# Mutating a nanobody against a DUF3221 domain-containing protein

The target was a DUF3221 domain-containing protein from Ignatzschineria.

Target sequence: MKKLMLIGSTLLLLAGCATGLEDGLGSYSGKGKVVSIVMNEEGNSEIDVETADKKHIPVIVSGEATVYPGQEVSIKRNSRGFGSVTAL

Starting nanobody, numbered sequentially rather than by an antibody scheme: EVQLVESGGGLVQPGGSLRLSCAASGFTISTYMMAWYRQAPGKGRELVAGITLSGSTNYADSVKGRFTISRDNAKNTLYLQMNSLRPEDTAVYYCAAFDITRYRGGSAIEYWGQGTLVTVSS

Computed backbone of the complex, before any changes:
Amino acid sequence: MKKLMLIGSTLLLLAGCATGLEDGLGSYSGKGKVVSIVMNEEGNSEIDVETADKKHIPVIVSGEATVYPGQEVSIKRNSRGFGSVTAL
Amino acid sequence: EVQLVESGGGLVQPGGSLRLSCAASGFTISTYMMAWYRQAPGKGRELVAGITLSGSTNYADSVKGRFTISRDNAKNTLYLQMNSLRPEDTAVYYCAAFDITRYRGGSAIEYWGQGTLVTVSS
């Protein structure tokens, strides 16, 4: 087993902004609902989005988040988790 | 002992206006991401308007141009000015505050008020 993803974003939040997320999720585009928002040490926002099939997709956006918990959103992220979250 | 207390709800005719207030204690509102949510009977809670730490505002499409979120840091109070009210705006309105800092070692902390009822009916 080359990659182990036990518990999602909590472990990866310590990686810092230069390395992004190493969660094994790869690139992703889709829709979901915002569950939580945390500003990291670098001043970027990590947004946890729950999809309709109950998966949690973390996205790092630059700077301050402009979406709120409970909002339906469209997301795009690269393999390191950086991307965009847009209110629907 | 963070506390959010909403006030200003009531019965109003269609086309009328109300201003909701959310008095905050136990924290300084400018250091939190804050928002108004509403929950209509039989529906889930939905975002109405939000204001970020930097003061940027966001609105649900259904209220854009009619509702204005604002804050008064001196009074530690969040406001929602609601104009041109419609029957579909009838809901319990909740004030929410989100502590989104990573430095306290965890998920964002959410604080919610008890809600204030707004009824729009002729």

All structures and outcomes described here were computed predictions, not measurements.

Round 1. The mutations L53H, S54I and R102V were made together in the starting nanobody, the first baseline. In CDR2, Leu53 had grazed target Glu64, and Ser54 had hydrogen-bonded to it through backbone and side chain. In CDR3, Arg102 had packed against target Val38 and Asn40 and paired backbones with target Met39. When these mutations were introduced, the prediction was for far looser binding. The model could not place the variant confidently. Loss of the serine hydroxyl was a plausible cause, but could not be separated from the other changes.

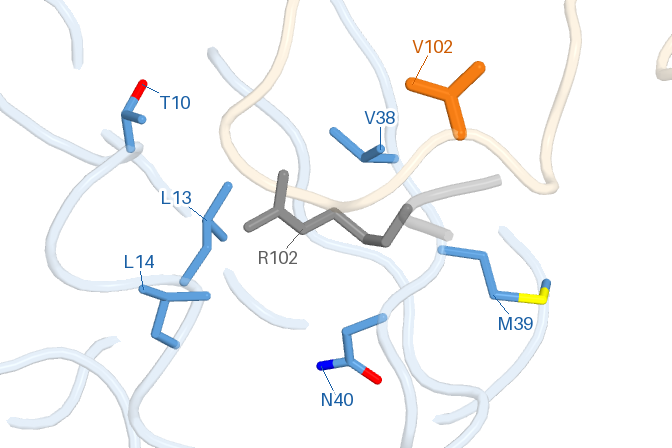
R102V, with the variant laid onto the earlier pose, showing the old side chain in gray, the new in orange, and target residues including Val38, Met39 and Asn40 in blue. Only one of the repeated predictions is pictured each time, with dashes for its possible hydrogen bonds; the text follows the consensus of the predictions, so the two can differ.

Round 2. S54R alone replaced the serine that had hydrogen-bonded to target Glu64. Against the baseline, it was predicted to make the nanobody a poorer binder. Arg54 lay against the glutamate without hydrogen-bonding, and binder Asn58 left target Tyr68 for a hydrogen bond to the backbone of target Thr66. An opposite charge apparently could not substitute for a small, well-placed donor.

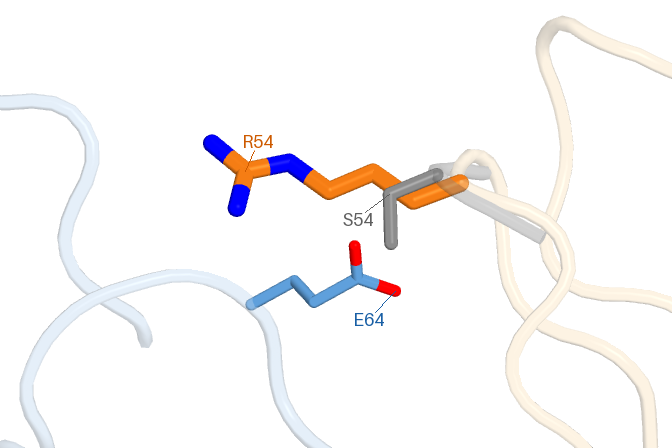
S54R beside target Glu64.

Round 3. I51N changed a CDR2 residue whose backbone had hydrogen-bonded to target Tyr68. Per the model, it probably lowered affinity for the target. The bond survived, although the pose shifted, so the contacts did not explain the loss. This side chain usually faces a nanobody's core, where a polar amide may have supported the loop less well.

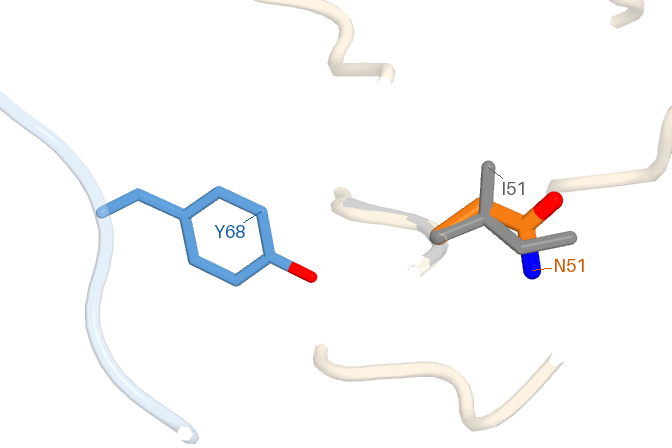
I51N near target Tyr68, with the old binder laid onto the new pose.

Round 4. L53P put proline in place of the leucine that had brushed target Glu64. In this model, it appeared to leave the nanobody no better or worse at binding, and it was not kept. Pro53 made similarly faint contact, the pose moved, and binder Asn58 again exchanged target Tyr68 for the backbone of target Thr66. The leucine side chain probably contributed little.

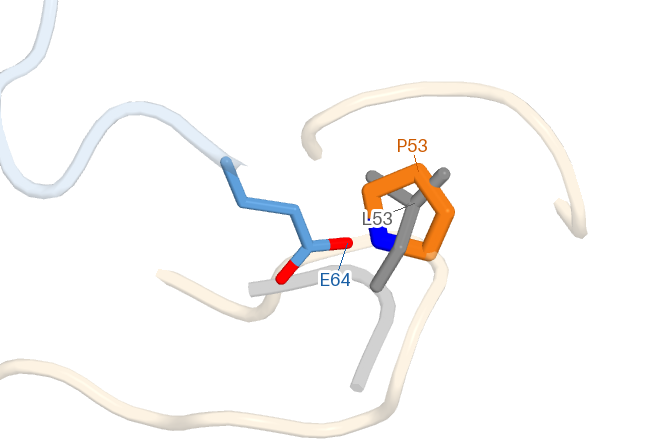
L53P beside target Glu64.

Round 5. S54Y exchanged the serine bonded to target Glu64 for a much larger hydroxyl-bearing residue. In predicted binding, the variant was impaired. Tyr54 only packed against the glutamate in a shifted pose, and new hydrogen bonds from binder Ser56 to target Glu64 and from binder Asn58 to the target Thr66 backbone did not compensate. As with arginine, the likely cost was the serine's close-range hydrogen bonding.

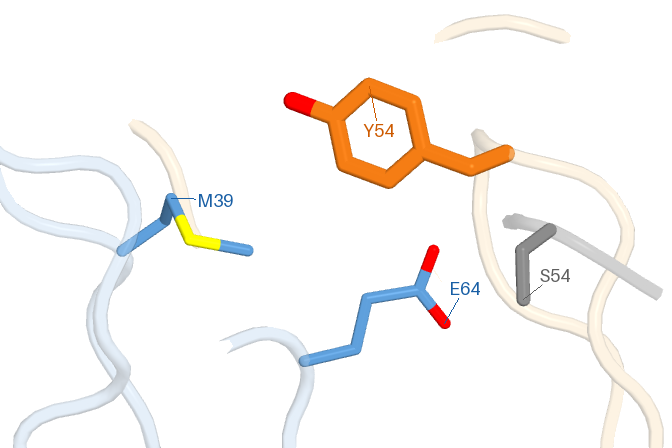
S54Y with target Met39 and Glu64.

Round 6. T52I, F98R and Y103N were combined. Thr52 in CDR2 had packed against and hydrogen-bonded to target Glu64; in CDR3, Phe98 had rested on target Pro69, while Tyr103 had no lasting contact. The variant's affinity was estimated to be far lower than the baseline's. No reliable pose emerged. Removing a hydroxyl beside the glutamate and putting a charge on a nonpolar contact could each have hurt, but neither was tested alone.

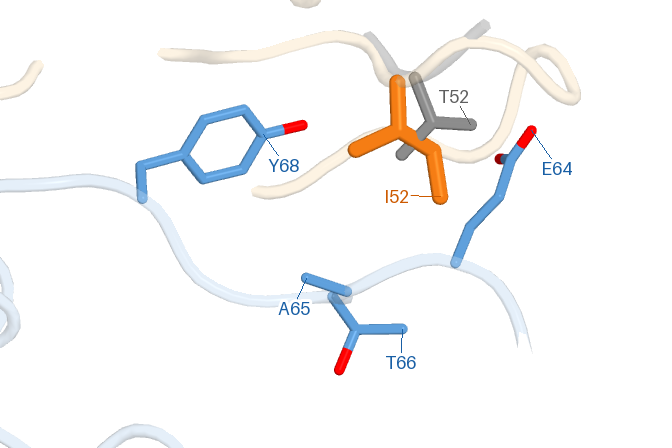
T52I with target Glu64, Ala65, Thr66 and Tyr68.

Round 7. Y103Q changed only the CDR3 tyrosine, which had no steady partner on the target. With this mutation introduced, the model predicted tighter binding, and the variant became the baseline. Gln103 had no steady partner either, so direct contacts did not explain the gain. An indirect effect on the loop's conformation was one possibility.

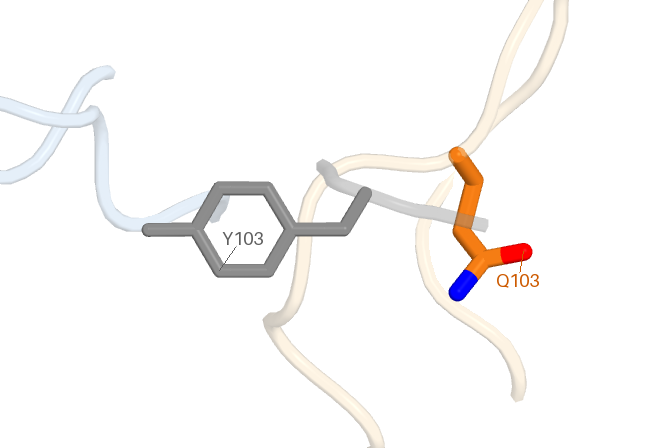
Y103Q, with the old binder laid onto the new pose and no target residue near enough to draw.

Round 8. R104F replaced the next CDR3 residue, which had also lacked a persistent target contact. Against the baseline, now carrying Y103Q, it was predicted to leave binding essentially unchanged, and it was not retained. Phe104 only skimmed target Leu12, probably burying too little surface to matter.

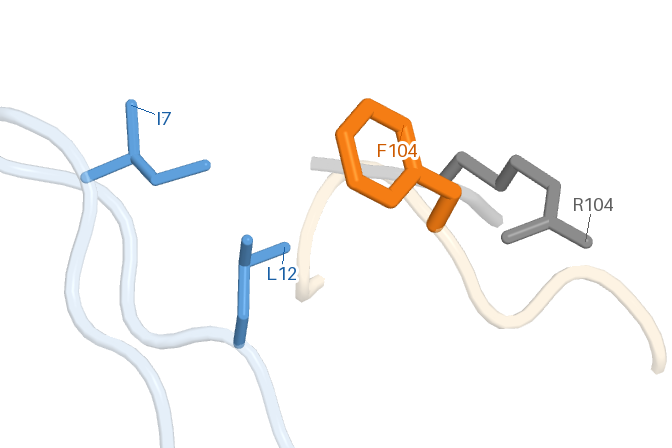
R104F with target Ile7 and Leu12.

Round 9. M33I, S54K and R102F altered all three CDRs. Met33 in CDR1 had packed against target Ile37, Ala65 and Tyr68, and Ser54 had bonded to target Glu64. In the current baseline, Arg102 only grazed target Val38. Per the model, the combination probably lowered affinity sharply. It yielded no trustworthy pose. Lysine removed the serine hydroxyl, and the shorter, branched isoleucine may have fitted methionine's site poorly, though their shares of the loss were unknown.

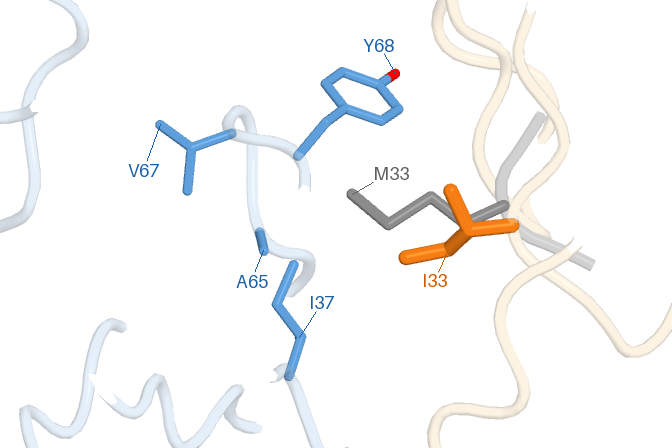
M33I among target Ile37, Ala65, Val67 and Tyr68.

Round 10. I51V shortened the residue whose backbone had bonded to target Tyr68. In this model, the nanobody appeared to bind neither better nor worse, and the baseline stood. Val51 kept the bond, and the backbone of binder Gly50 also bonded to that tyrosine. Since asparagine had kept the bond yet fared worse, position 51 seemed to need a hydrophobic side chain for structural support.

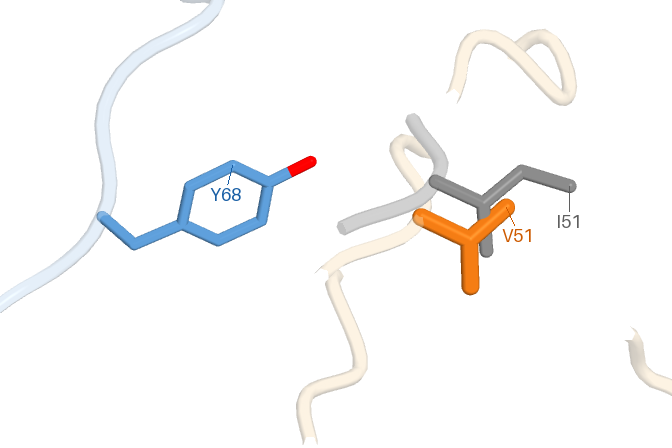
I51V near target Tyr68.

Round 11. R102F was made alone, replacing the arginine that lightly touched target Val38. In terms of computed binding, the variant was about unchanged, and it was set aside. Phe102 paired backbones with target Met39 and packed against target Glu41, without evident benefit. This tolerance suggested that the loss in round 9 had involved M33I, S54K or both.

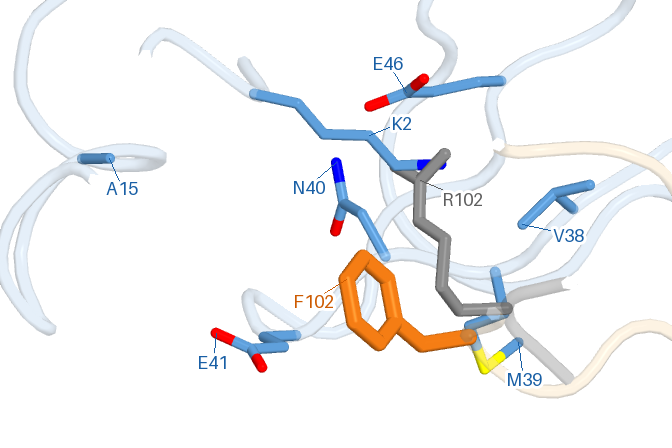
R102F with target residues including Val38, Met39, Asn40 and Glu41.

Round 12. L53F, S54D and S56F were combined in CDR2. Ser54 had hydrogen-bonded to target Glu64, Leu53 had brushed it, and Ser56 had brushed both it and target Tyr68. Affinity was estimated to be far below that of the baseline. Asp54 lost the hydrogen bonds and set a negative charge against the glutamate. Phe53 grazed target Met39 and Glu64, and Phe56 lay against target Thr66. Binder Met34 and Asn58 gained hydrogen bonds, but packing was lost between binder Met33 and target Ala65 and between binder Asn58 and target Tyr68. Charge repulsion was a likely contributor, although it was not isolated.

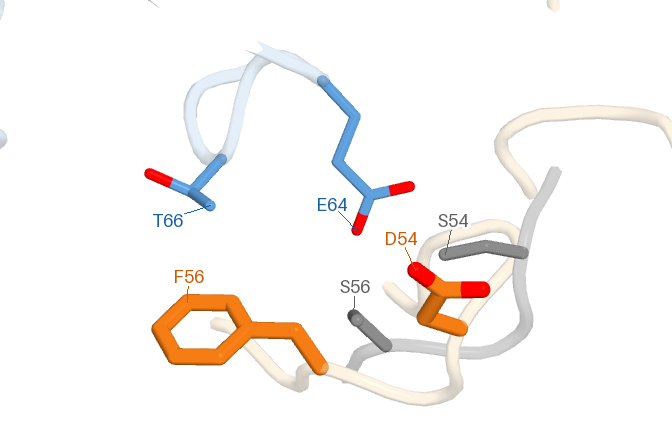
S54D and S56F with target Glu64 and Thr66.

Round 13. T52N, I100W and A108F came together. Thr52 had bonded to target Glu64. In CDR3, Ile100 had packed against target Ile37 and paired backbones with target Met39, while Ala108 had just reached target Ser36 and Ile37. Introducing these mutations gave looser predicted binding. In a shifted pose, Asn52 hydrogen-bonded to target Glu64, Ala65 and Tyr68, and Phe108 covered target Ser36, Ile37 and Pro69. Trp100, however, leaned on target Met39 without the backbone pairing or the packing against target Ile37, and binder Met33 lost target Ala65. The bulky rings may have displaced CDR3 from the target strand, outweighing the added contacts.

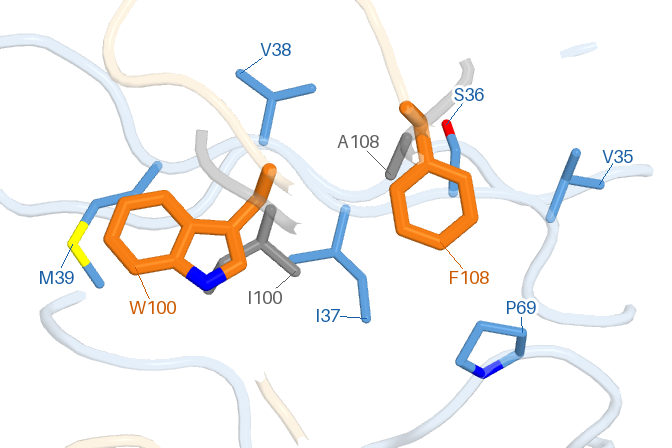
A108F and I100W with target residues including Ser36, Ile37, Met39 and Pro69.

Round 14. R102I put a branched hydrophobic residue where arginine had grazed target Val38. Relative to the baseline, it was predicted to give an equivalent binder, and it was not carried forward. The pose moved, and Ile102 settled against target Val38 and Asn40. As with phenylalanine, extra contact brought no clear gain, suggesting that this side chain mattered little.

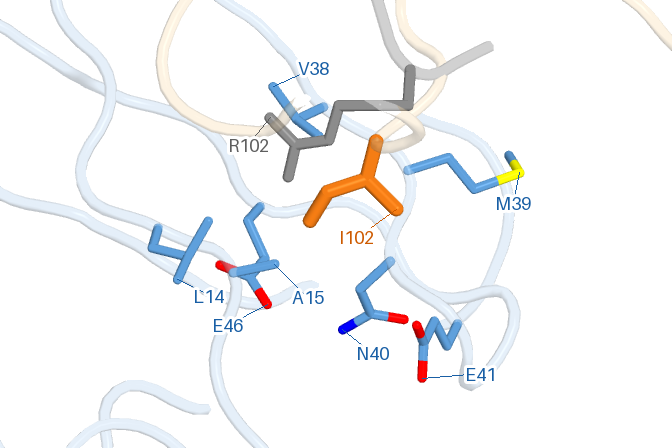
R102I with target residues including Val38, Met39 and Asn40.

Round 15. M34G, L53Y and R102Y changed residues with only marginal contacts: Met34 in CDR1 with target Tyr68, Leu53 with target Glu64, and Arg102 with target Val38. Per the model, they probably reduced affinity greatly. Gly34 still grazed target Tyr68, Tyr53 packed against target Met39 and Glu64, and Tyr102 brushed target Met39. The pose shifted, and binder Asn58 moved from target Tyr68 to the target Thr66 backbone. These contacts did not explain so large a loss. Position 34 normally fills the nanobody core, so glycine may have destabilized CDR1, but it was not tested separately.

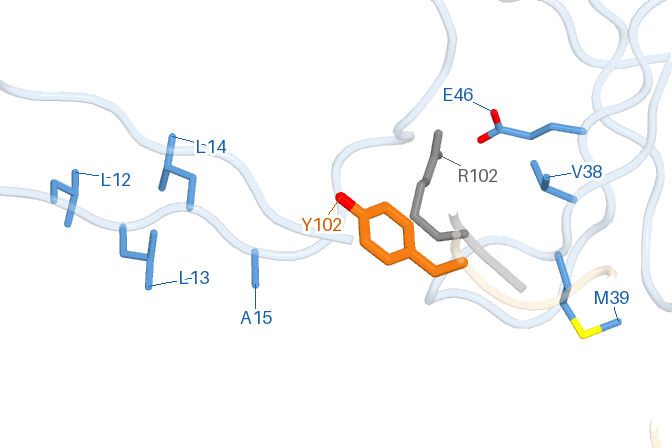
R102Y with target residues including Leu14, Val38 and Met39.

Round 16. S56T, I100V and A108S were combined. Ser56 had lightly touched target Glu64 and Tyr68, Ile100 had packed against target Ile37 and paired backbones with target Met39, and Ala108 had grazed target Ser36 and Ile37. In this model, the mutations appeared to leave the nanobody better at binding, and all were kept. Thr56 only brushed target Glu64, Val100 preserved the isoleucine's contacts, and Ser108 hydrogen-bonded to the backbone of target Ile37. Binder Phe98 also gained packing against target Tyr68. A small hydroxyl may have engaged the target strand without crowding it, although no single mutation could be credited.

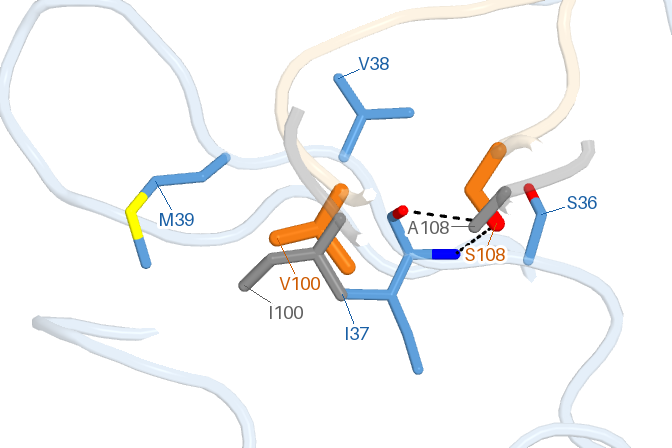
I100V and A108S along target Ser36, Ile37, Val38 and Met39.

The best design overall came from round 16. It carried S56T, I100V, Y103Q and A108S, had a confidently modelled interface, and was predicted to bind better than the starting nanobody.

Final sequence: EVQLVESGGGLVQPGGSLRLSCAASGFTISTYMMAWYRQAPGKGRELVAGITLSGTTNYADSVKGRFTISRDNAKNTLYLQMNSLRPEDTAVYYCAAFDVTRQRGGSSIEYWGQGTLVTVSS

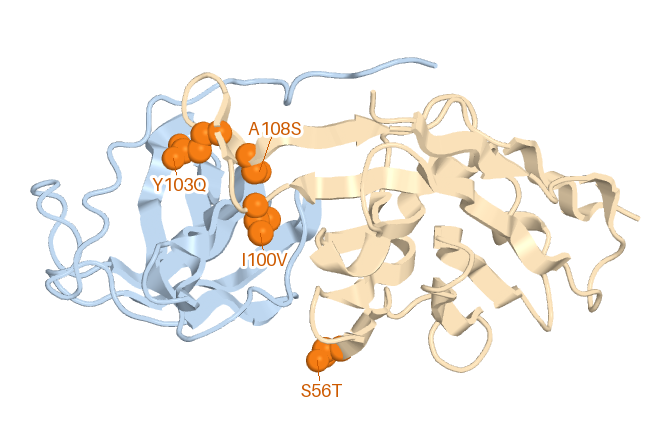
The whole final complex, with the target in pale blue, the binder in pale orange and the side chains that differ from the start as orange spheres.

Taken together, the predictions favored small hydrogen-bond donors facing target Glu64, supplied by binder Thr52 and Ser54. Every variant that replaced Ser54 fared worse. Around target Tyr68 and Pro69, the favored design offered mainly hydrophobic side chains, namely binder Met33, Ala35, Leu47 and Phe98, while binder Tyr37 and the Ile51 backbone provided hydrogen bonds. Isoleucine or valine suited position 51. The roles of the others in this patch were inferred from the modelled structure, since none was mutated alone.

Along the target strand from Ser36 to Met39, the predictions favored a modest branched residue at binder position 100, with its backbone pairing intact, and a small one such as serine at 108. They also preferred glutamine to tyrosine at 103, where it lay against target Val38 in the final complex. Binder positions 53, 102 and 104 tolerated the single mutations tried but gained nothing from them. The predictions argued against bulky or charged residues at 54 and a polar residue at 51 and, less certainly because the evidence came from combinations, against glycine at 34, a charge at 98 and large aromatic rings at 100 and 108.